Q: The target is a DUF1330 domain-containing protein from Alphaproteobacteria.

Target sequence: MAAYLVATVTITDPAPFAEYARGIAGLAERFGGEAVVKGIVTDFVEGSGDPQERVVVTRFPDMASARGYLDSPEYGAAKAHREGAATATIRLIDAPA

Starting minibinder sequence: SKQEEKDQKTVDTLSELADEDAEEMGVVVEDMIRLRSASDRMFALLYKRLLKKLKENAKDPKRFSIFASALKSIKENSPKGYELYLKNFQ

The predicted pose of the binder on its target:
């Protein structure tokens, strides 16, 4: 079983968001994470959402690794920059690798 | 000035991001363009910085392409920023 971190993000202030992005660059990899999807939503086939919405899916070896990343001091420091700069919904999924 | 310091800090942050995650730097630059959230002066400073990175990465096709695309986007979408670059930072 692997852990999938699924983030949907809309950026509202790119400069502080860049601080967040810099703070987490390479961080997930230190916990065994690998980005498997990263992109802006091309089309809402059914339903609706923010047309500039981004989706990031990161696979971790296990849930403990994913939670270690999210609980890390480096993630917490970077996340502070995201406050007010983006809206985000972040989910963890336990699923086959 | 405070704005000049803010612009420089933003460029420094993007430069550091480019070193660690060039693809994400490119995404953020496109968002700044789309949201009109950065000054022409900020884009002029960034253009200078990214041109230096483009040259430094001439032998890395993936990174070179990312920096070239960002430079093209700035020139196309901040023509005043590009003109400021030519006048002051070239």
């Amino acid at each position: 079983m692997a852990a999938y971190l699924v983030a949907t993000v809309t950026i509202t202030d790119p400069a502080p968001f860049a601080e967040y992005a810099r703070g987490i660059a390479g961080l997930a990899e230190r916990f065994g994470g690998e980005a498997v999807v990263k992109g802006i939503v091309t089309d809402f086939v059914e339903g609706s959402g923010d047309p500039q919405e981004r989706v990031v899916v990161t696979r971790f070896p296990d849930m403990a690794s994913a939670r270690g990343y999210l609980d890390s001091p480096e993630y917490g420091a970077a996340k502070a920059h995201r406050e007010g700069a983006a809206t985000a919904t972040i989910r963890l999924i336990d699923a086959p690798a | 000035s405070k704005q000049e310091e803010k612009d420089q800090k933003t460029v420094d942050t993007l430069s550091e991001l480019a070193d660690e995650d060039a693809e994400e730097m490119g995404v953020v630059v496109e968002d700044m363009i789309r949201l009109r959230s950065a000054s022409d002066r900020m884009f002029a400073l960034l253009y200078k910085r990214l041109l230096k990175k483009l040259k430094e990465n001439a032998k890395d096709p993936k990174r070179f392409s990312i920096f070239a695309s960002a430079l093209k986007s700035i020139k196309e979408n901040s023509p005043k920023g590009y003109e400021l670059y030519l006048k002051n930072f070239q």

A: All structures and binding effects here come from computation, not measurement.

Q: What happens in the first step, E20Y+R34Q?

A: The pair is predicted to impair binding. In the binder's first helix, Tyr20 rests against target Ala25, as glutamate does. In its second helix, Gln34 keeps arginine's contact with target Gln52 and adds a hydrogen bond, while binder Thr10 gains contact with target Ala15. These contacts do not explain the setback, and the starting design remains the current lead.

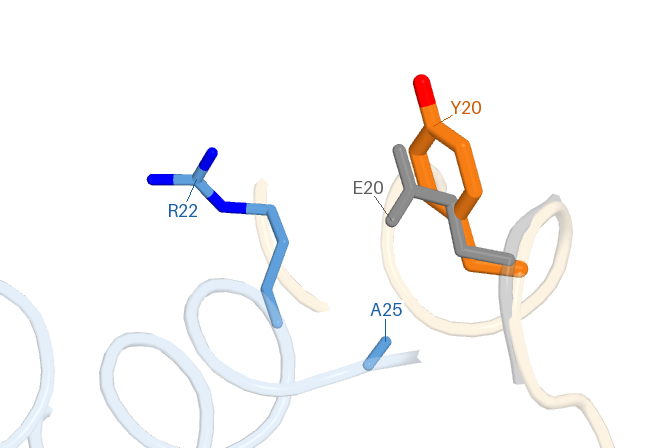
E20Y beside target Arg22 and Ala25, with the old side chain gray, the new one orange and target residues blue. Each close-up shows one of several predicted models, with close polar atoms joined by dashes; the description keeps to bonds found in a majority of the models.

Q: How does T13D+D31I fare?

A: Predicted binding is about the same, so neither substitution is kept. In the first helix, Asp13 trades threonine's hydrogen bond to target Glu19 for a salt bridge with target Arg22, but sits near Glu19's like charge. In the second, Ile31 meets target Ile11 and Ile40 and gives up a salt bridge to target Arg54. Binder Lys9 gains a bridge to Glu19, while binder Glu24 loses one to target Lys38. The gains and losses may cancel.

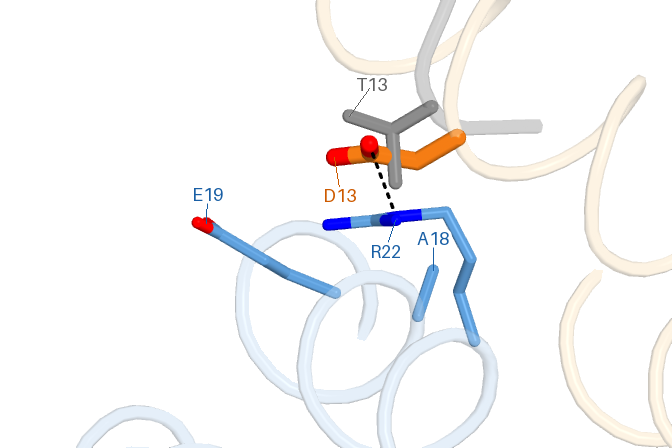
T13D with target Ala18, Glu19 and Arg22.

Q: What about T10L?

A: It is predicted to impair binding and is dropped. Binder Thr10, in the first helix, only grazes target Ala15. Leucine makes fuller contact, but binder Met32 loses its hold on that same alanine, so the new contact may displace a more useful one.

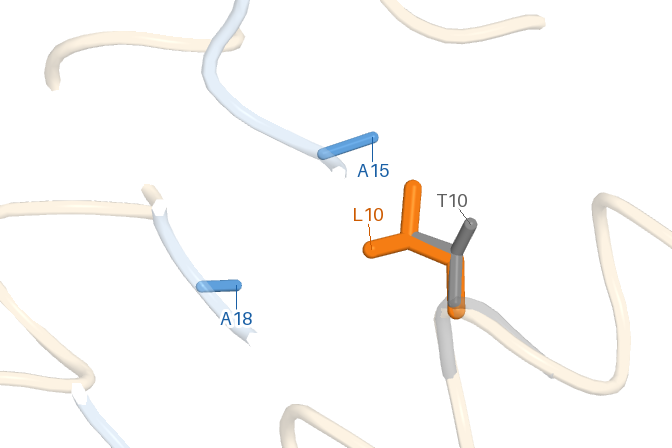
T10L with target Ala15 and Ala18.

Q: What does R34G do?

A: Glycine here is predicted to impair binding, leaving the current lead unchanged. Binder Arg34 lies against target Gln52, whereas glycine makes no lasting contact. Nearby, binder Asp31 picks up target Ile11 but loses its salt bridge to target Arg54. Those losses may be responsible, and glycine could also loosen the helix.

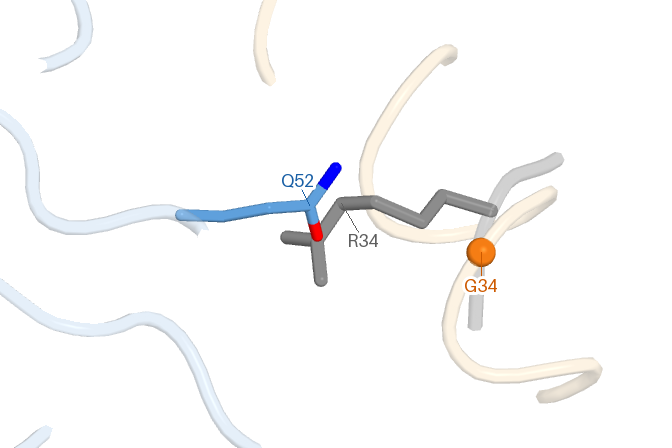
R34G with target Gln52.

Q: And E20F?

A: This substitution is predicted to improve binding. Binder Phe20 keeps the contact with target Ala25 and also lies against target Arg22, while binder Asp31 gains target Ile11. A nonpolar side chain plausibly suits alanine's methyl group and arginine's hydrocarbon stem better than glutamate does. The E20F design becomes the current lead.

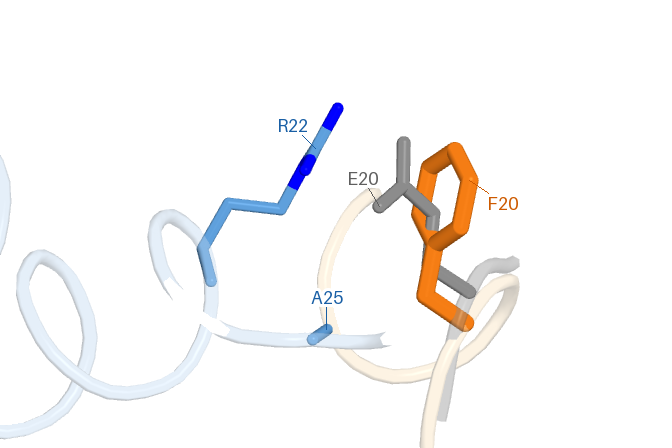
E20F with target Arg22 and Ala25.

Q: What comes of adding D21Q?

A: It is predicted to impair binding sharply and is not kept. Binder Asp21, in the loop between the first two helices, forms a salt bridge with target Lys38. Glutamine hydrogen-bonds to that lysine and touches target Ala25, but it is neutral. This suggests that the negative charge matters more than simply having a polar partner for the lysine.

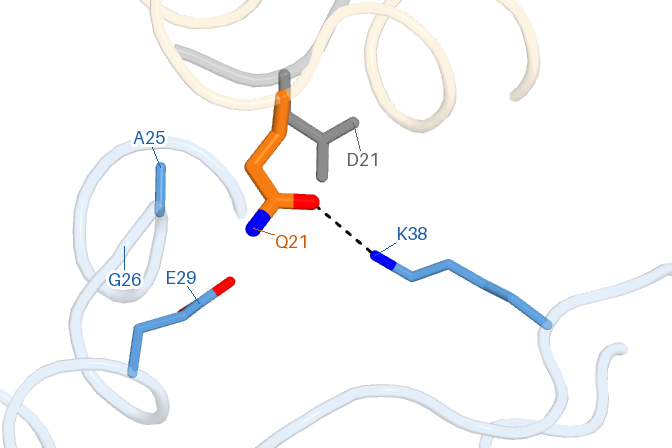
D21Q with target Ala25, Gly26, Glu29 and Lys38.

Q: How does M32W compare with the current lead?

A: Tryptophan is predicted to impair binding greatly, so methionine stays. Binder Met32, in the second helix, fits against target Pro14 and Ala15. The variant cannot be placed on the target with confidence, which leaves its contacts unknown. A rigid double ring may be too bulky for a space that accepts flexible methionine.

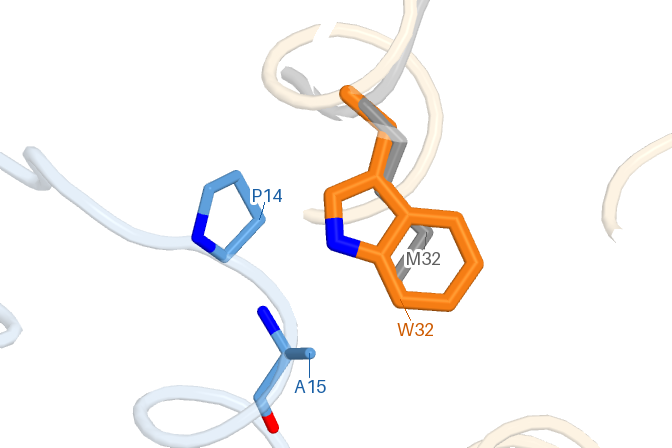
M32W with target Pro14 and Ala15.

Q: What is the result of T13S+L35G?

A: Together they are predicted to impair binding severely, and both are discarded. Binder Ser13 loses threonine's hydrogen bond to target Glu19 and only skims that helix. In the binder's second helix, Gly35 gives up leucine's contacts with target Thr12 and Pro14. Binder Phe20, Val28 and Met32 also lose contacts, despite gains at Thr10 and Arg34. Trimming both side chains seems to loosen the interface, though their effects cannot be separated.

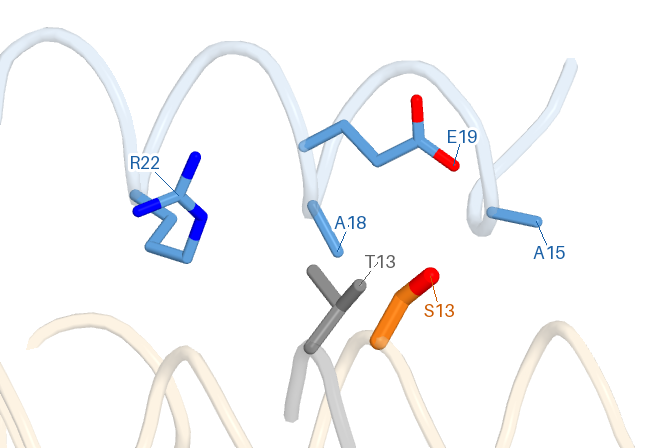
T13S with target Ala15, Ala18, Glu19 and Arg22.

Q: And T13F by itself?

A: This step is predicted to impair binding strongly, so the current lead stands. Binder Phe13 lies against target Glu19 and Arg22, but lacks threonine's contact with target Ala18 and its hydrogen bond to Glu19. The site probably prefers a compact polar side chain to a large ring.

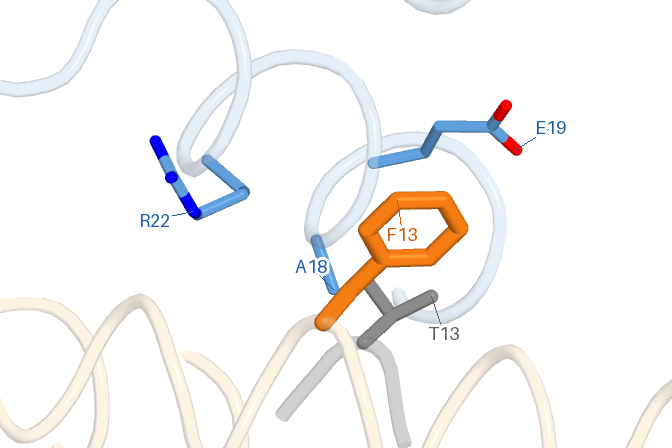
T13F with target Ala18, Glu19 and Arg22.

Q: Where does K9Y+L35W come out?

A: It is predicted to impair binding by a wide margin and is set aside. In the first helix, Tyr9 replaces lysine's salt bridge to target Glu19 with a hydrogen bond and packing. Binder Trp35 meets target Gln52 instead of Thr12 and Pro14. Binder Val28 and Met32 also lose target Pro14 and Ala15, respectively. The lost charge, the disturbed packing or both could be responsible.

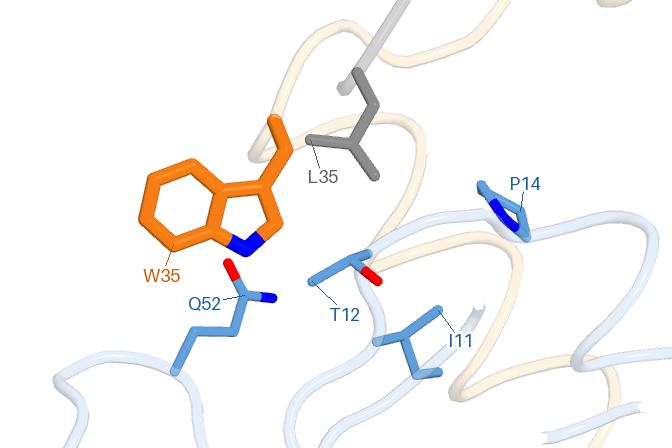
L35W with target Ile11, Thr12, Pro14 and Gln52.

Q: What does F20V change?

A: Predicted binding hardly moves, and the binder keeps Phe20. Valine still touches target Ala25 but not Arg22, while binder Leu17 gains target Ala18. The earlier benefit at this position may therefore owe more to replacing glutamate with something nonpolar than to the aromatic ring itself.

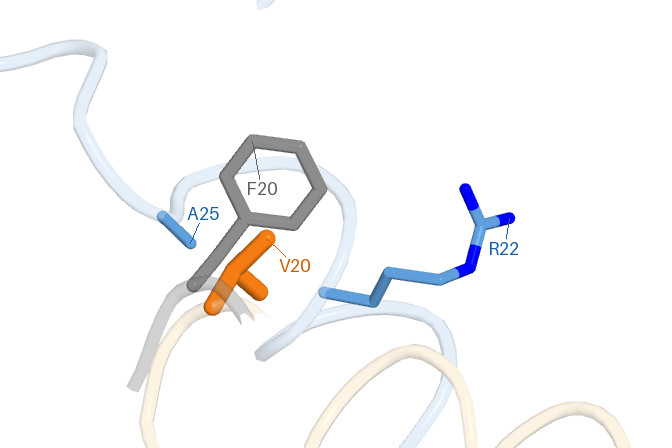
F20V with target Arg22 and Ala25.

Q: How about K9R+V28I?

A: The pair is predicted to improve binding, and both join the current lead. Binder Arg9 preserves the salt bridge to target Glu19. In the second helix, Ile28 keeps valine's contacts with target Pro14 and Phe17 and extends to Ala18, although binder Asp31 loses target Ile11. Isoleucine's extra carbon may fill this nonpolar patch better, but neither substitution appears alone, so the credit cannot be assigned.

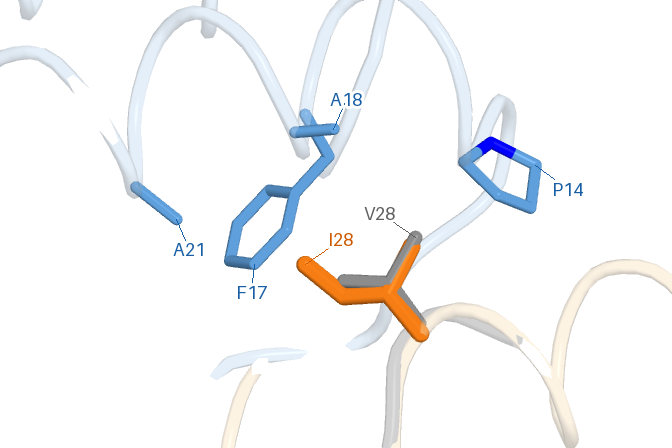
V28I with target Pro14, Phe17, Ala18 and Ala21.

Q: What follows from R34T+L35F?

A: These substitutions are predicted to impair binding and are not carried forward. Binder Phe35 keeps target Pro14 and adds Ile11 and Thr12, while the short binder Thr34 scarcely reaches target Gln52. Losing arginine's reach may outweigh the added packing, though the phenylalanine could also be at fault.

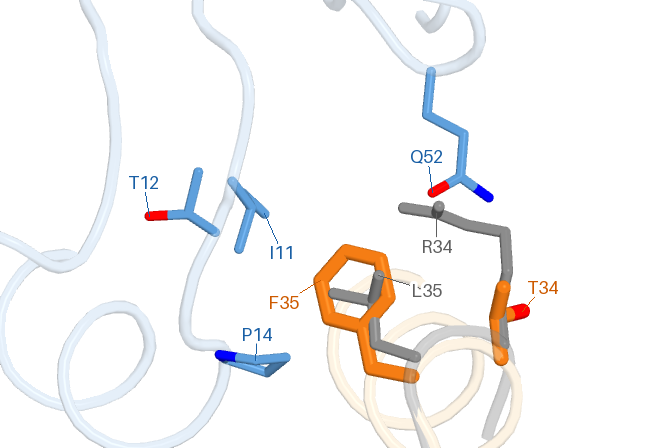
R34T+L35F with target Ile11, Thr12, Pro14 and Gln52.

Q: And R36K?

A: Binding is predicted to stay much the same, so arginine remains. This binder loop position has no persistent target contact with either side chain, and the swap conserves the positive charge.

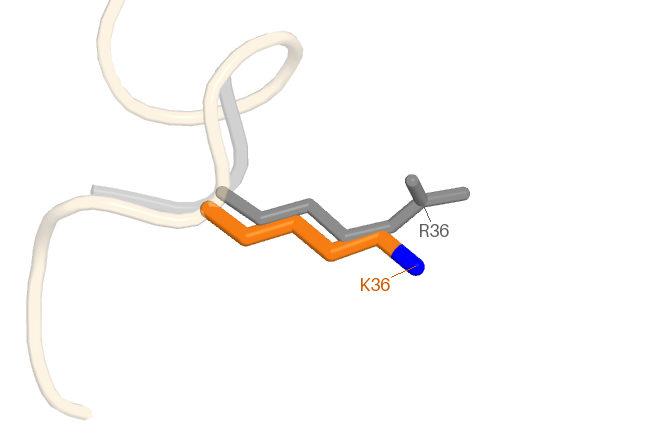
R36K, with no target residue near enough to draw.

Q: What does S78V do?

A: It leaves predicted binding essentially unchanged and is not adopted. Neither serine nor valine in this binder loop engages the target steadily. Binder Leu14 loses contact with target Ala18, apparently at little cost.

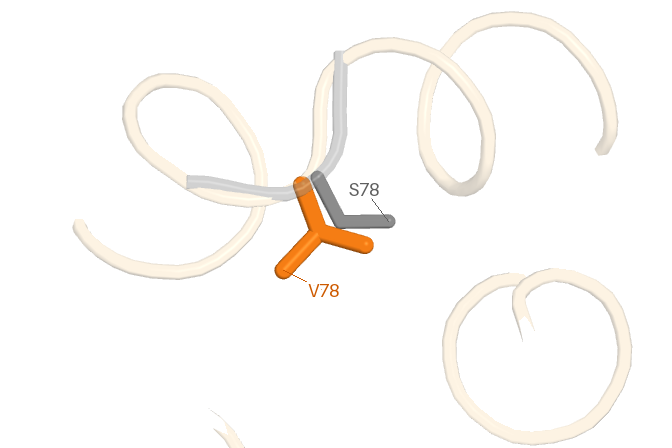
S78V, with no target residue close enough to show.

Q: How does D31E turn out?

A: The longer acid is predicted to improve binding and enters the current lead. In the second helix, Asp31 touches target Pro14, whereas Glu31 lies against target Ile11 and Gln52. The charge is the same and no new salt bridge appears, so the benefit probably comes from added reach.

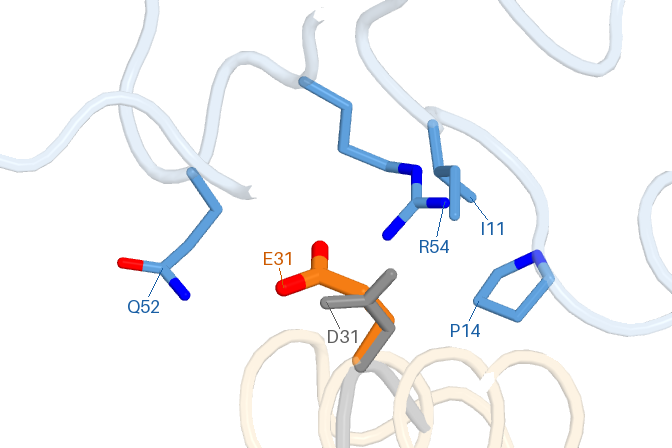
D31E with target Ile11, Pro14, Gln52 and Arg54.

Q: What about D21Y?

A: Tyrosine is predicted to impair binding heavily and is rejected. It touches target Ala25 but forfeits the loop's salt bridge to target Lys38. Binder Glu24 loses its bridge to that lysine too, and binder Leu14 and Phe20 lose target Ala18 and Ala25, respectively. As with glutamine, extra packing seems a poor exchange for the charge.

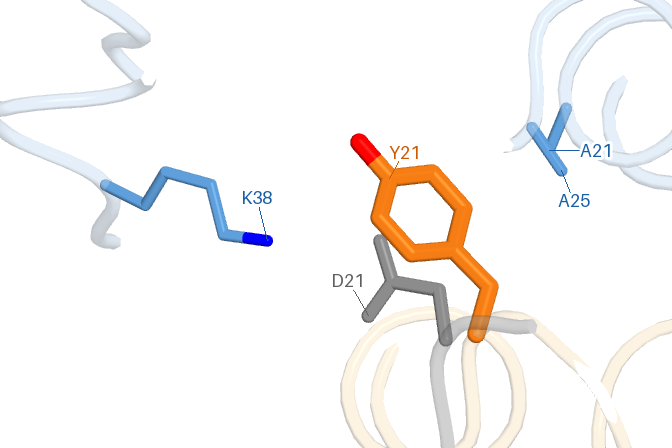
D21Y with target Ala21, Ala25 and Lys38.

Q: Which design is best overall?

A: The one carrying K9R+E20F+V28I+D31E. Together these are predicted to improve binding greatly over the start, and the interface is modelled with confidence.

Final sequence: SKQEEKDQRTVDTLSELADFDAEEMGVIVEEMIRLRSASDRMFALLYKRLLKKLKENAKDPKRFSIFASALKSIKENSPKGYELYLKNFQ

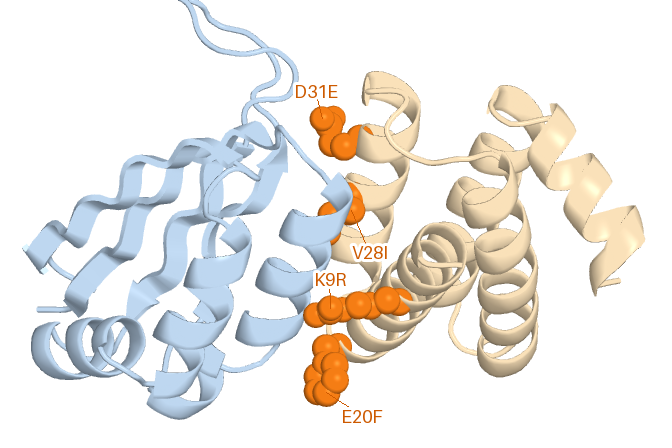
The final complex, with the target pale blue, the binder pale orange and side chains that differ from the start as orange spheres.

Q: What does this target want from a binder?

A: The predictions favor moderately sized nonpolar side chains around target Pro14, Ala15, Phe17 and Ala18, supplied by binder Ile28, Met32 and Leu35. Farther along that target helix, binder Leu17 and a nonpolar residue at position 20, phenylalanine or valine, cover the stretch from Ala21 to Ala25.

Around this packing, they favor complementary charges. The clearest case is binder Asp21 with target Lys38. The modelled interface also pairs binder Glu24 with target Lys38 and Arg54, binder Glu16 with target Arg22, and binder Arg9 with target Glu19. Compact binder Thr13 supplies a hydrogen bond to Glu19, while the long binder side chains Glu31 and Arg34 reach target Gln52.

On the binder, the predictions argue against neutralizing Asp21, shortening Arg34, putting leucine at position 10, or placing large rings at 13 or 32. Glycine and aromatics at 35 also look unfavorable, though they appear only alongside other substitutions.